User: What surface of the target does this minibinder cover? The target is cytidine deaminase from Saccharomycetaceae.

Target: MEIKSKLDGIEPTQVDRAILESQKAKSGSYSPYSKFRVGCCILTKDGTYITGSNVENATYGATICAERAAIVKAVTSSHRADWVCVAINSDMRDNYIPPCGICRQTIREFGKEDLPIIMTNCDTSVKKIMTLNELLPESFGPDHFHR

Starting binder: SEKERKKREKEAIKEYKKRIKELLDFLEKNDGKDYEKRSPYLTNFLAAYWDLMKVKGESEKEIDKFIDEALSKAYDVKKLKKFLEKALKEVKKQ

Backbone model:
């Protein structure tokens, strides 16, 4: 029995473009310490592709992941509530790399529970798709605040 | 340096040719309706194109135009094959 596509309702060529943009985004990575690049692309409802890449710091606690770089750009560009999917591509050859816990919580602030997160290895031959809720179940978020 | 740029260009051409051939081969063997299986070959082809054109100093606008054209043909195996064959012919002139 096949699991329903988590990408239902999203144009497949837009998903492919988002994956491509996450691959391209790695060229903007500042990763001199690990030499491991990550790129991220947020696709919005109006068809905008917003990218980010990891920016390492000598003090690793100050490192900004690709996901957060893309999120900050999206939010400060008036794209805080219109995300269709998120694509993440890394230099890992044999597998995908999921977002870290800080990045999952940052996505949770703005993304809907059913937001698809697409994780690919370097040449996209390995692909994993999970919803935000699957990556961060029972999460604390903005909906837990009174209006 | 120009020598390093020409070396990078040569390697990018080799990779681009490889990815075109891989996608063409996949389309010859798998021309069914399952777009999902085509996706990694398509994204790798376009990434290799982008790498090559960046080394050659091509504008982002022209690169996007090519990517958009390729994606507009992504669901039609015959049109995509024709597009790829043209791309392969053009890169072989280099």
């Amino acid at each position: 029995m096949e699991i329903k596509s988590k990408l239902d309702g999203i144009e497949p060529t837009q998903v492919d473009r988002a994956i491509l943009e996450s691959q391209k985004a790695k060229s903007g990575s500042y990763s001199p310490y690990s030499k491991f690049r990550v790129g991220c692309c947020i696709l919005t409802k109006d068809g905008t592709y917003i990218t980010g890449s990891n920016v390492e710091n000598a003090t690793y606690g100050a490192t900004i992941c690709a996901e957060r770089a893309a999120i900050v750009k999206a939010v400060t560009s008036s794209h805080r509530a219109d995300w269709v999917c998120v694509a993440i591509n890394s230099d890992m050859r044999d597998n995908y790399i999921p977002p870290c816990g800080i990045c999952r919580q940052t996505i949770r602030e703005f993304g809907k529970e059913d937001l698809p997160i697409i994780m690919t290895n370097c040449d996209t031959s390995v692909k994993k798709i999970m919803t935000l809720n699957e990556l961060l179940p029972e999460s604390f978020g903005p909906d837990h605040f009174h209006r | 340096s120009e020598k390093e740029r020409k070396k990078r260009e040569k390697e990018a051409i080799k990779e681009y040719k490889k990815r075109i051939k891989e996608l063409l081969d996949f389309l010859e063997k798998n021309d069914g309706k399952d777009y999902e299986k085509r996706s990694p070959y398509l994204t790798n082809f376009l990434a290799a194109y982008w790498d090559l054109m960046k080394v050659k100093g091509e504008s982002e606008k022209e690169i996007d135009k090519f990517i958009d054209e390729a994606l507009s043909k992504a669901y039609d195996v015959k049109k995509l094959k024709k597009f790829l064959e043209k791309a392969l012919k053009e890169v072989k002139k280099q």

Reply: It covers a helical face running from target P12 to S27, where charged D16, R17 and K24 surround hydrophobic L20, plus a nearby loop around D123 and T124. The binder meets it mainly with helices 2 and 3. All structures and binding changes here are computed, not measured. Each variant is compared with the reference, the best design so far.

User: What does L71F do in the binder?

Reply: It is predicted to be tolerated, without improving on the reference. Leucine on helix 3 rests against target R17; phenylalanine also reaches T13 and D16, to no evident benefit.

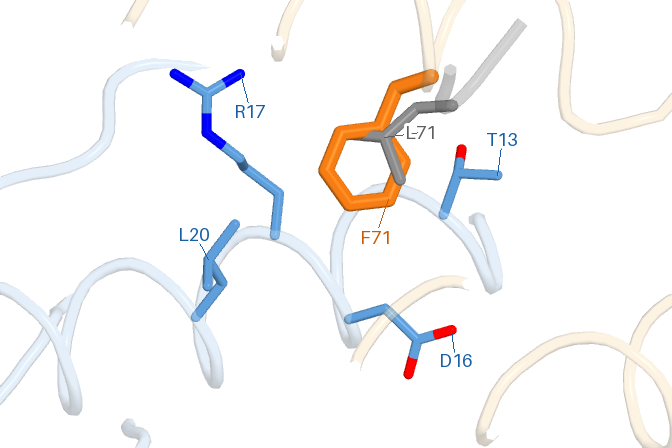
L71F beside target T13, D16, R17 and L20, with the old side chain gray, the new orange and target residues blue. The close-ups each come from a single predicted structure, whose polar contacts are dashed; some don't hold up in repeat predictions, and the text doesn't count them.

User: And N44R+L46F+D64N+L71V?

Reply: The calculation strongly disfavors it. The original residues contact target D123, L20 and R17, whereas the variant cannot be placed reliably. No single substitution can take the blame.

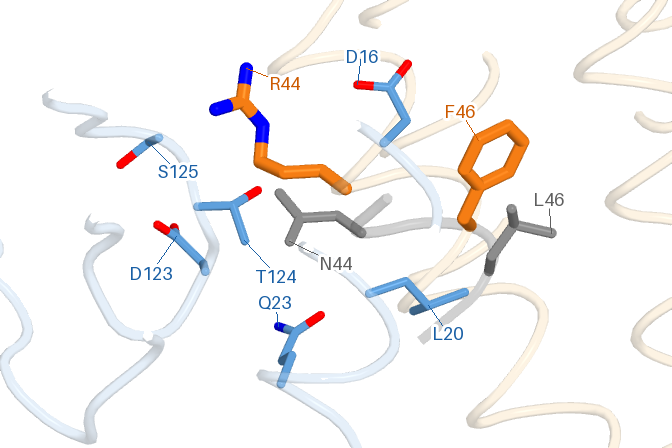
N44R and L46F near target L20, Q23 and D123.

User: What about Y75E?

Reply: It comes out ahead in the prediction and becomes the reference. The tyrosine, in a binder loop, lies against target P12 and T13 and hydrogen-bonds to E11 and the T13 backbone. Glutamate keeps only the T13 packing and sits near like-charged E11, so the contacts do not explain the gain.

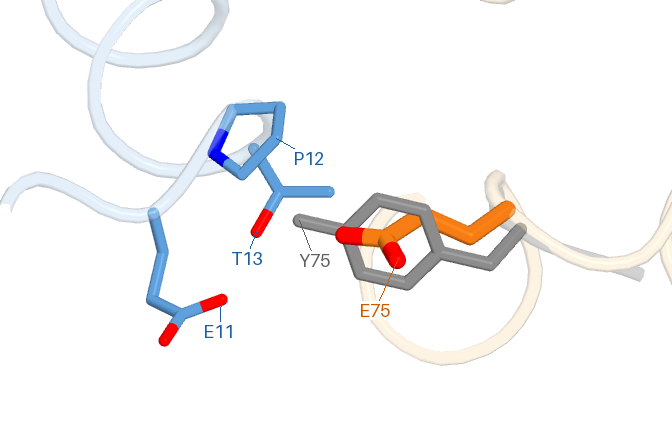
Y75E beside target E11, P12 and T13.

User: How does D68F fare?

Reply: It brings a large predicted loss. Aspartate on helix 3 forms a salt bridge with target R17, and phenylalanine finds no lasting contact. Losing that charge pair is the likely cost.

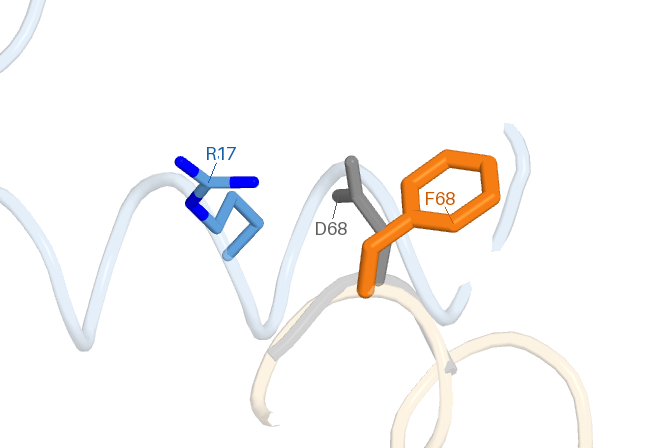
D68F with target R17.

User: What happens with A74L?

Reply: It is predicted to be very damaging. Alanine on helix 3 grazes target T13, and leucine grazes T13 and D16. Binder Y35, R38 and L42 gain contacts, suggesting a shifted fit, but the cause of the loss is unclear.

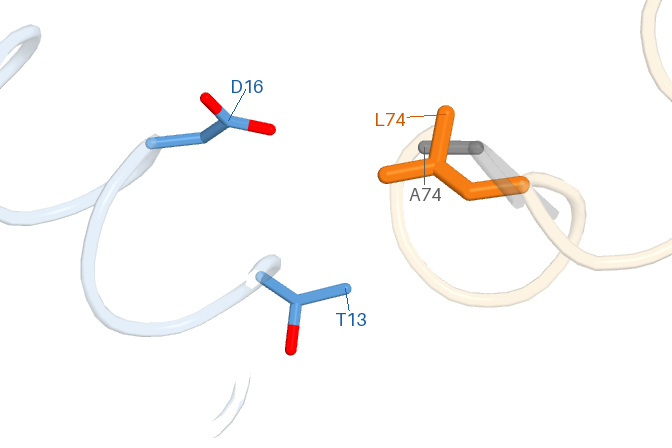
A74L near target T13 and D16.

User: And L71M?

Reply: The prediction is level, so leucine stays. Methionine keeps the contact with target R17 and trades T13 for D16, apparently an even exchange.

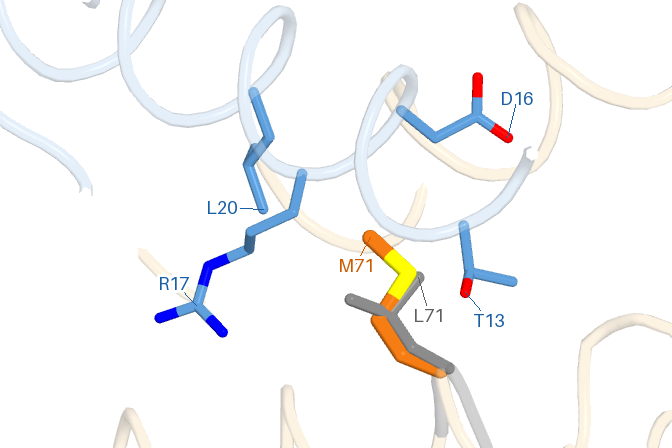
L71M beside target T13, D16, R17 and L20.

User: What does D68H do?

Reply: It comes out behind in the prediction. Like phenylalanine, histidine gives up the salt bridge to target R17 with no stable replacement, which suggests this position needs its negative charge.

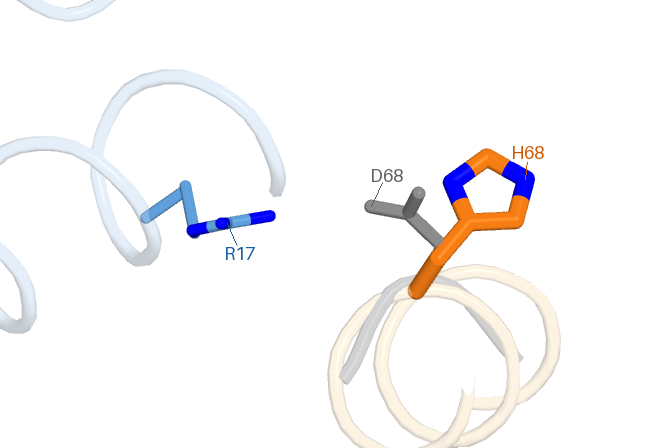
D68H with target R17.

User: How about T43V?

Reply: The calculation favors it, and it joins Y75E in the reference. Threonine on helix 2 sits against target D16 and I19 and hydrogen-bonds to T124. Valine, with a methyl in place of the hydroxyl, contacts D16 and L20. Nonpolar contact with L20 may be worth more than the hydrogen bond.

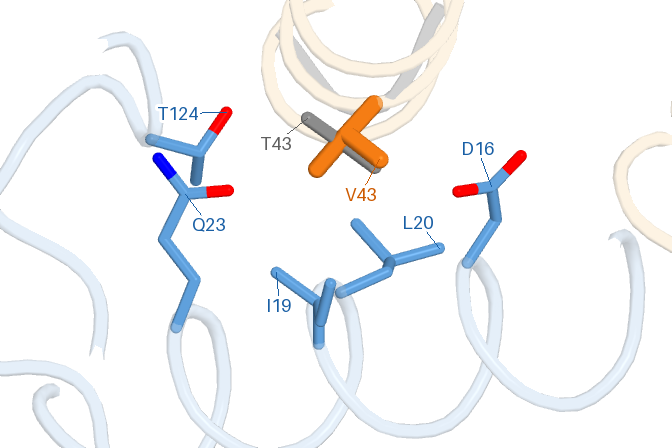
T43V among target D16, I19, L20 and T124.

User: And V43R at the same position?

Reply: It is predicted to be neutral, and valine stays. Arginine leaves target L20 for I19, a salt bridge with D16 and hydrogen bonds to T124. These gains may be offset by its nearness to positive target K127 and the loss of binder N44's hydrogen bond to target D123.

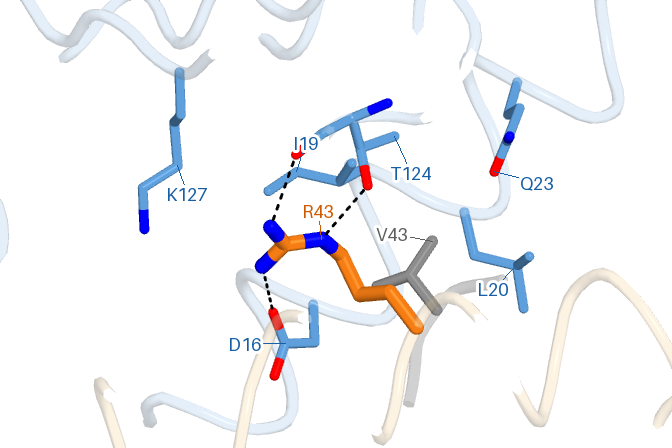
V43R among target D16, I19, T124 and K127.

User: What about L46Q?

Reply: It is predicted to destabilize the complex severely. Leucine on helix 2 meets target L20, while the glutamine variant has no dependable placement. A polar amide probably suits this hydrophobic spot poorly.

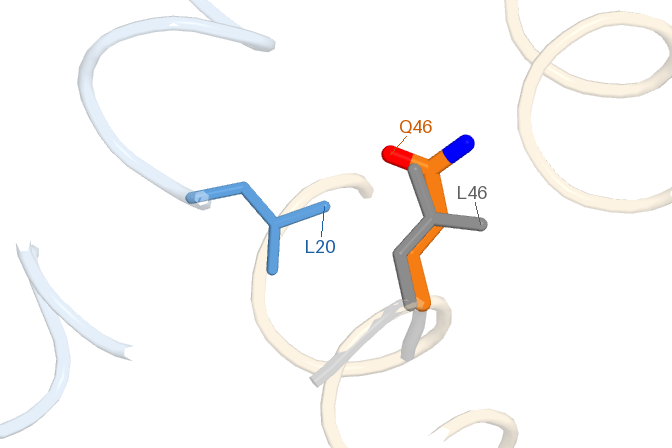
L46Q with target L20.

User: How does Y35M+P40T+N44S+D64Q fare?

Reply: It falls far behind in the prediction. Methionine loses tyrosine's contacts with target P12 and D16, serine loses the hydrogen bond to the D123 backbone, and glutamine reduces the R17 salt bridge to a hydrogen bond. Threonine, like proline, only skims the target loop. These losses may add up, but their shares cannot be separated.

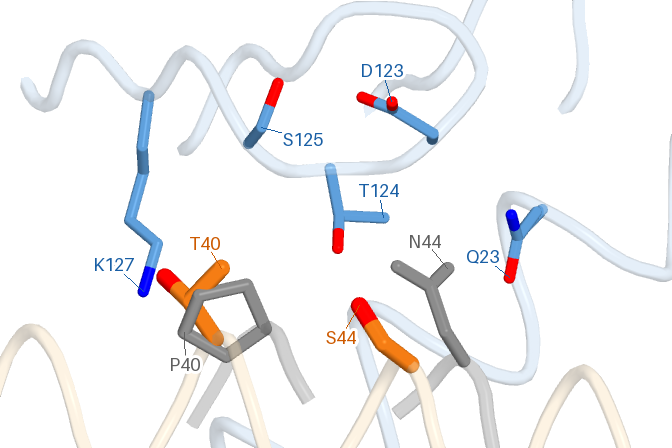
N44S and P40T near target D123, T124, S125 and K127.

User: And S39T+L42K+D64I+L71R?

Reply: This is a large predicted loss. In the reference, binder S39 hydrogen-bonds to target D16, binder L42 brushes that same residue, and binder D64 and L71 engage target R17. The variant has no trustworthy binding mode. Removing an acid and adding an arginine near R17 could be unfavorable, though neither is isolated.

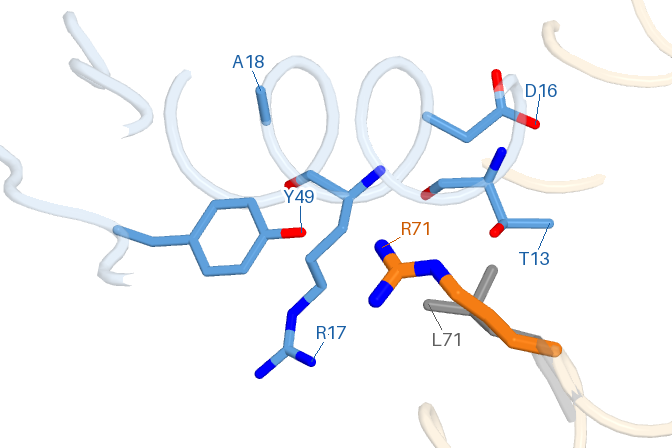
L71R, with the variant overlaid on the reference pose, near target T13, D16 and R17.

User: What does Y35R+A47Y+V55I+L71F do?

Reply: It is predicted to be advantageous, and all four substitutions enter the reference. Arginine replaces tyrosine's packing and hydrogen bond with a salt bridge to target D16. On the same helix, alanine 47 scarcely reaches the target, while tyrosine lies across L20, Q23 and K24. Phenylalanine adds target D16 and L20 to leucine's contacts, and position 55 makes no persistent contact either way. Fuller coverage of L20 and the new charge pair may both help, but credit is shared, and L71F alone is neutral in the starting design.

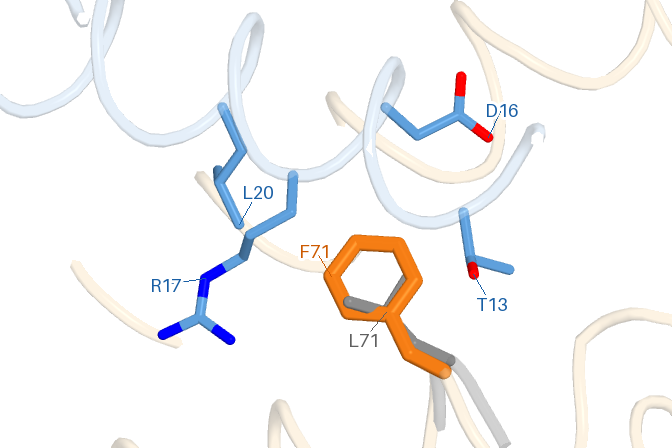
L71F against target T13, D16, R17 and L20.

User: How about Y47F?

Reply: The calculation shows little difference, so tyrosine stays. Both rings cover target L20, Q23 and K24, suggesting the hydroxyl contributes little.

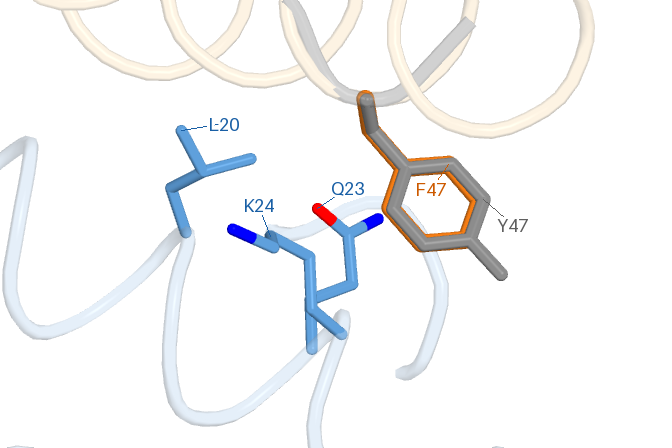
Y47F beside target L20, Q23 and K24.

User: And E60S?

Reply: It is predicted to be tolerated, with no gain to carry forward. Glutamate on helix 3 has only marginal contact with target K24, and serine has nothing steady. Binder D64 picks up a salt bridge to K24, which may compensate.

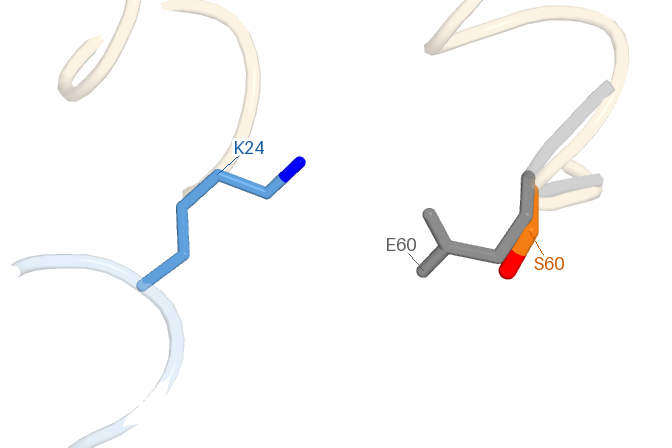
E60S with target K24.

User: What happens with E36D+S39R+L46Y+W50E?

Reply: It is heavily disfavored by the calculation. These helix 2 positions supply, in order, a salt bridge to target K127, a hydrogen bond to D16, and packing against L20 and K24. With all four changed, no reliable complex emerges, so the individual effects are unknown.

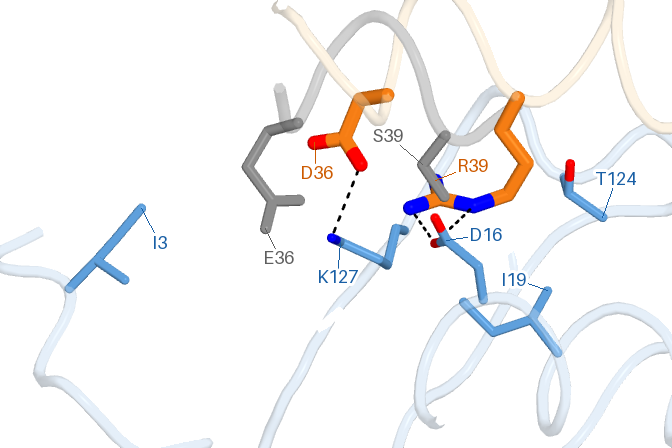
S39R and E36D near target D16, I19, T124 and K127.

User: What about V43I+Y47K+E60L+D64P?

Reply: The prediction puts it far behind. Isoleucine adds target I19, but lysine keeps only Q23 of the ring's partners, leucine makes no lasting contact, and proline loses the R17 salt bridge. Binder R35 also loses its salt bridge to target D16. Proline may distort helix 3, though this variant cannot single it out.

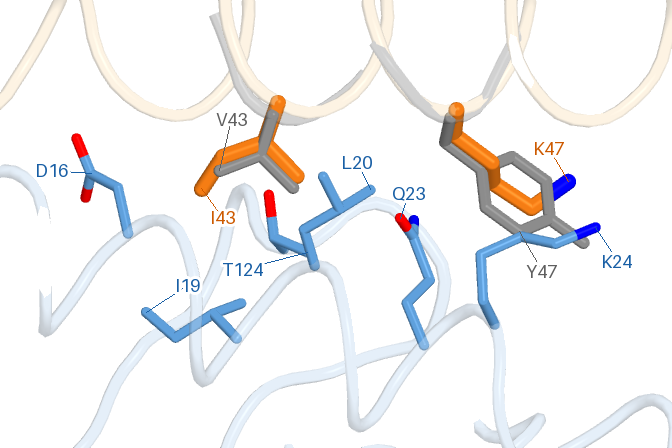
V43I and Y47K near target I19, L20, Q23 and K24.

User: Which design is best overall?

Reply: The one carrying Y35R+T43V+A47Y+V55I+L71F+Y75E. It shows a large predicted gain over the start, with a confidently modelled interface.

Final binder: SEKERKKREKEAIKEYKKRIKELLDFLEKNDGKDREKRSPYLVNFLYAYWDLMKIKGESEKEIDKFIDEAFSKAEDVKKLKKFLEKALKEVKKQ

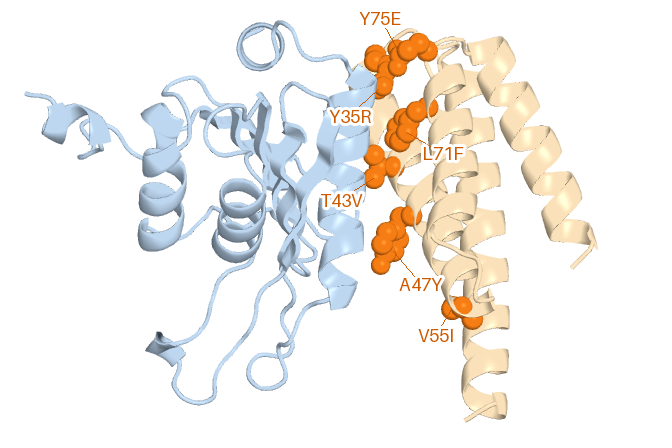
The final complex, with the target pale blue, the binder pale orange and side chains that differ from the start as orange spheres.

User: What does this target want from a binder?

Reply: The predictions favor hydrophobic cover over target L20, from binder V43, L46, Y47, I67 and F71. Position 47 accepts tyrosine or phenylalanine, and 71 accepts leucine, methionine or phenylalanine. At 43, arginine matches valine through different contacts.

Around that patch, they favor complementary polar groups: binder D68 and D64 for target R17, binder R35 and S39 for target D16, binder E36 for target K127, and binder N44 for target Q23 and D123. Of these, only D68 is supported by single substitutions. Glutamate is preferred to tyrosine at binder position 75, for unclear reasons.

The predictions argue against removing the acid at 68, putting polar glutamine at 46, or enlarging alanine 74 to leucine. Every variant replacing binder D64 also falls far behind, though always alongside other substitutions.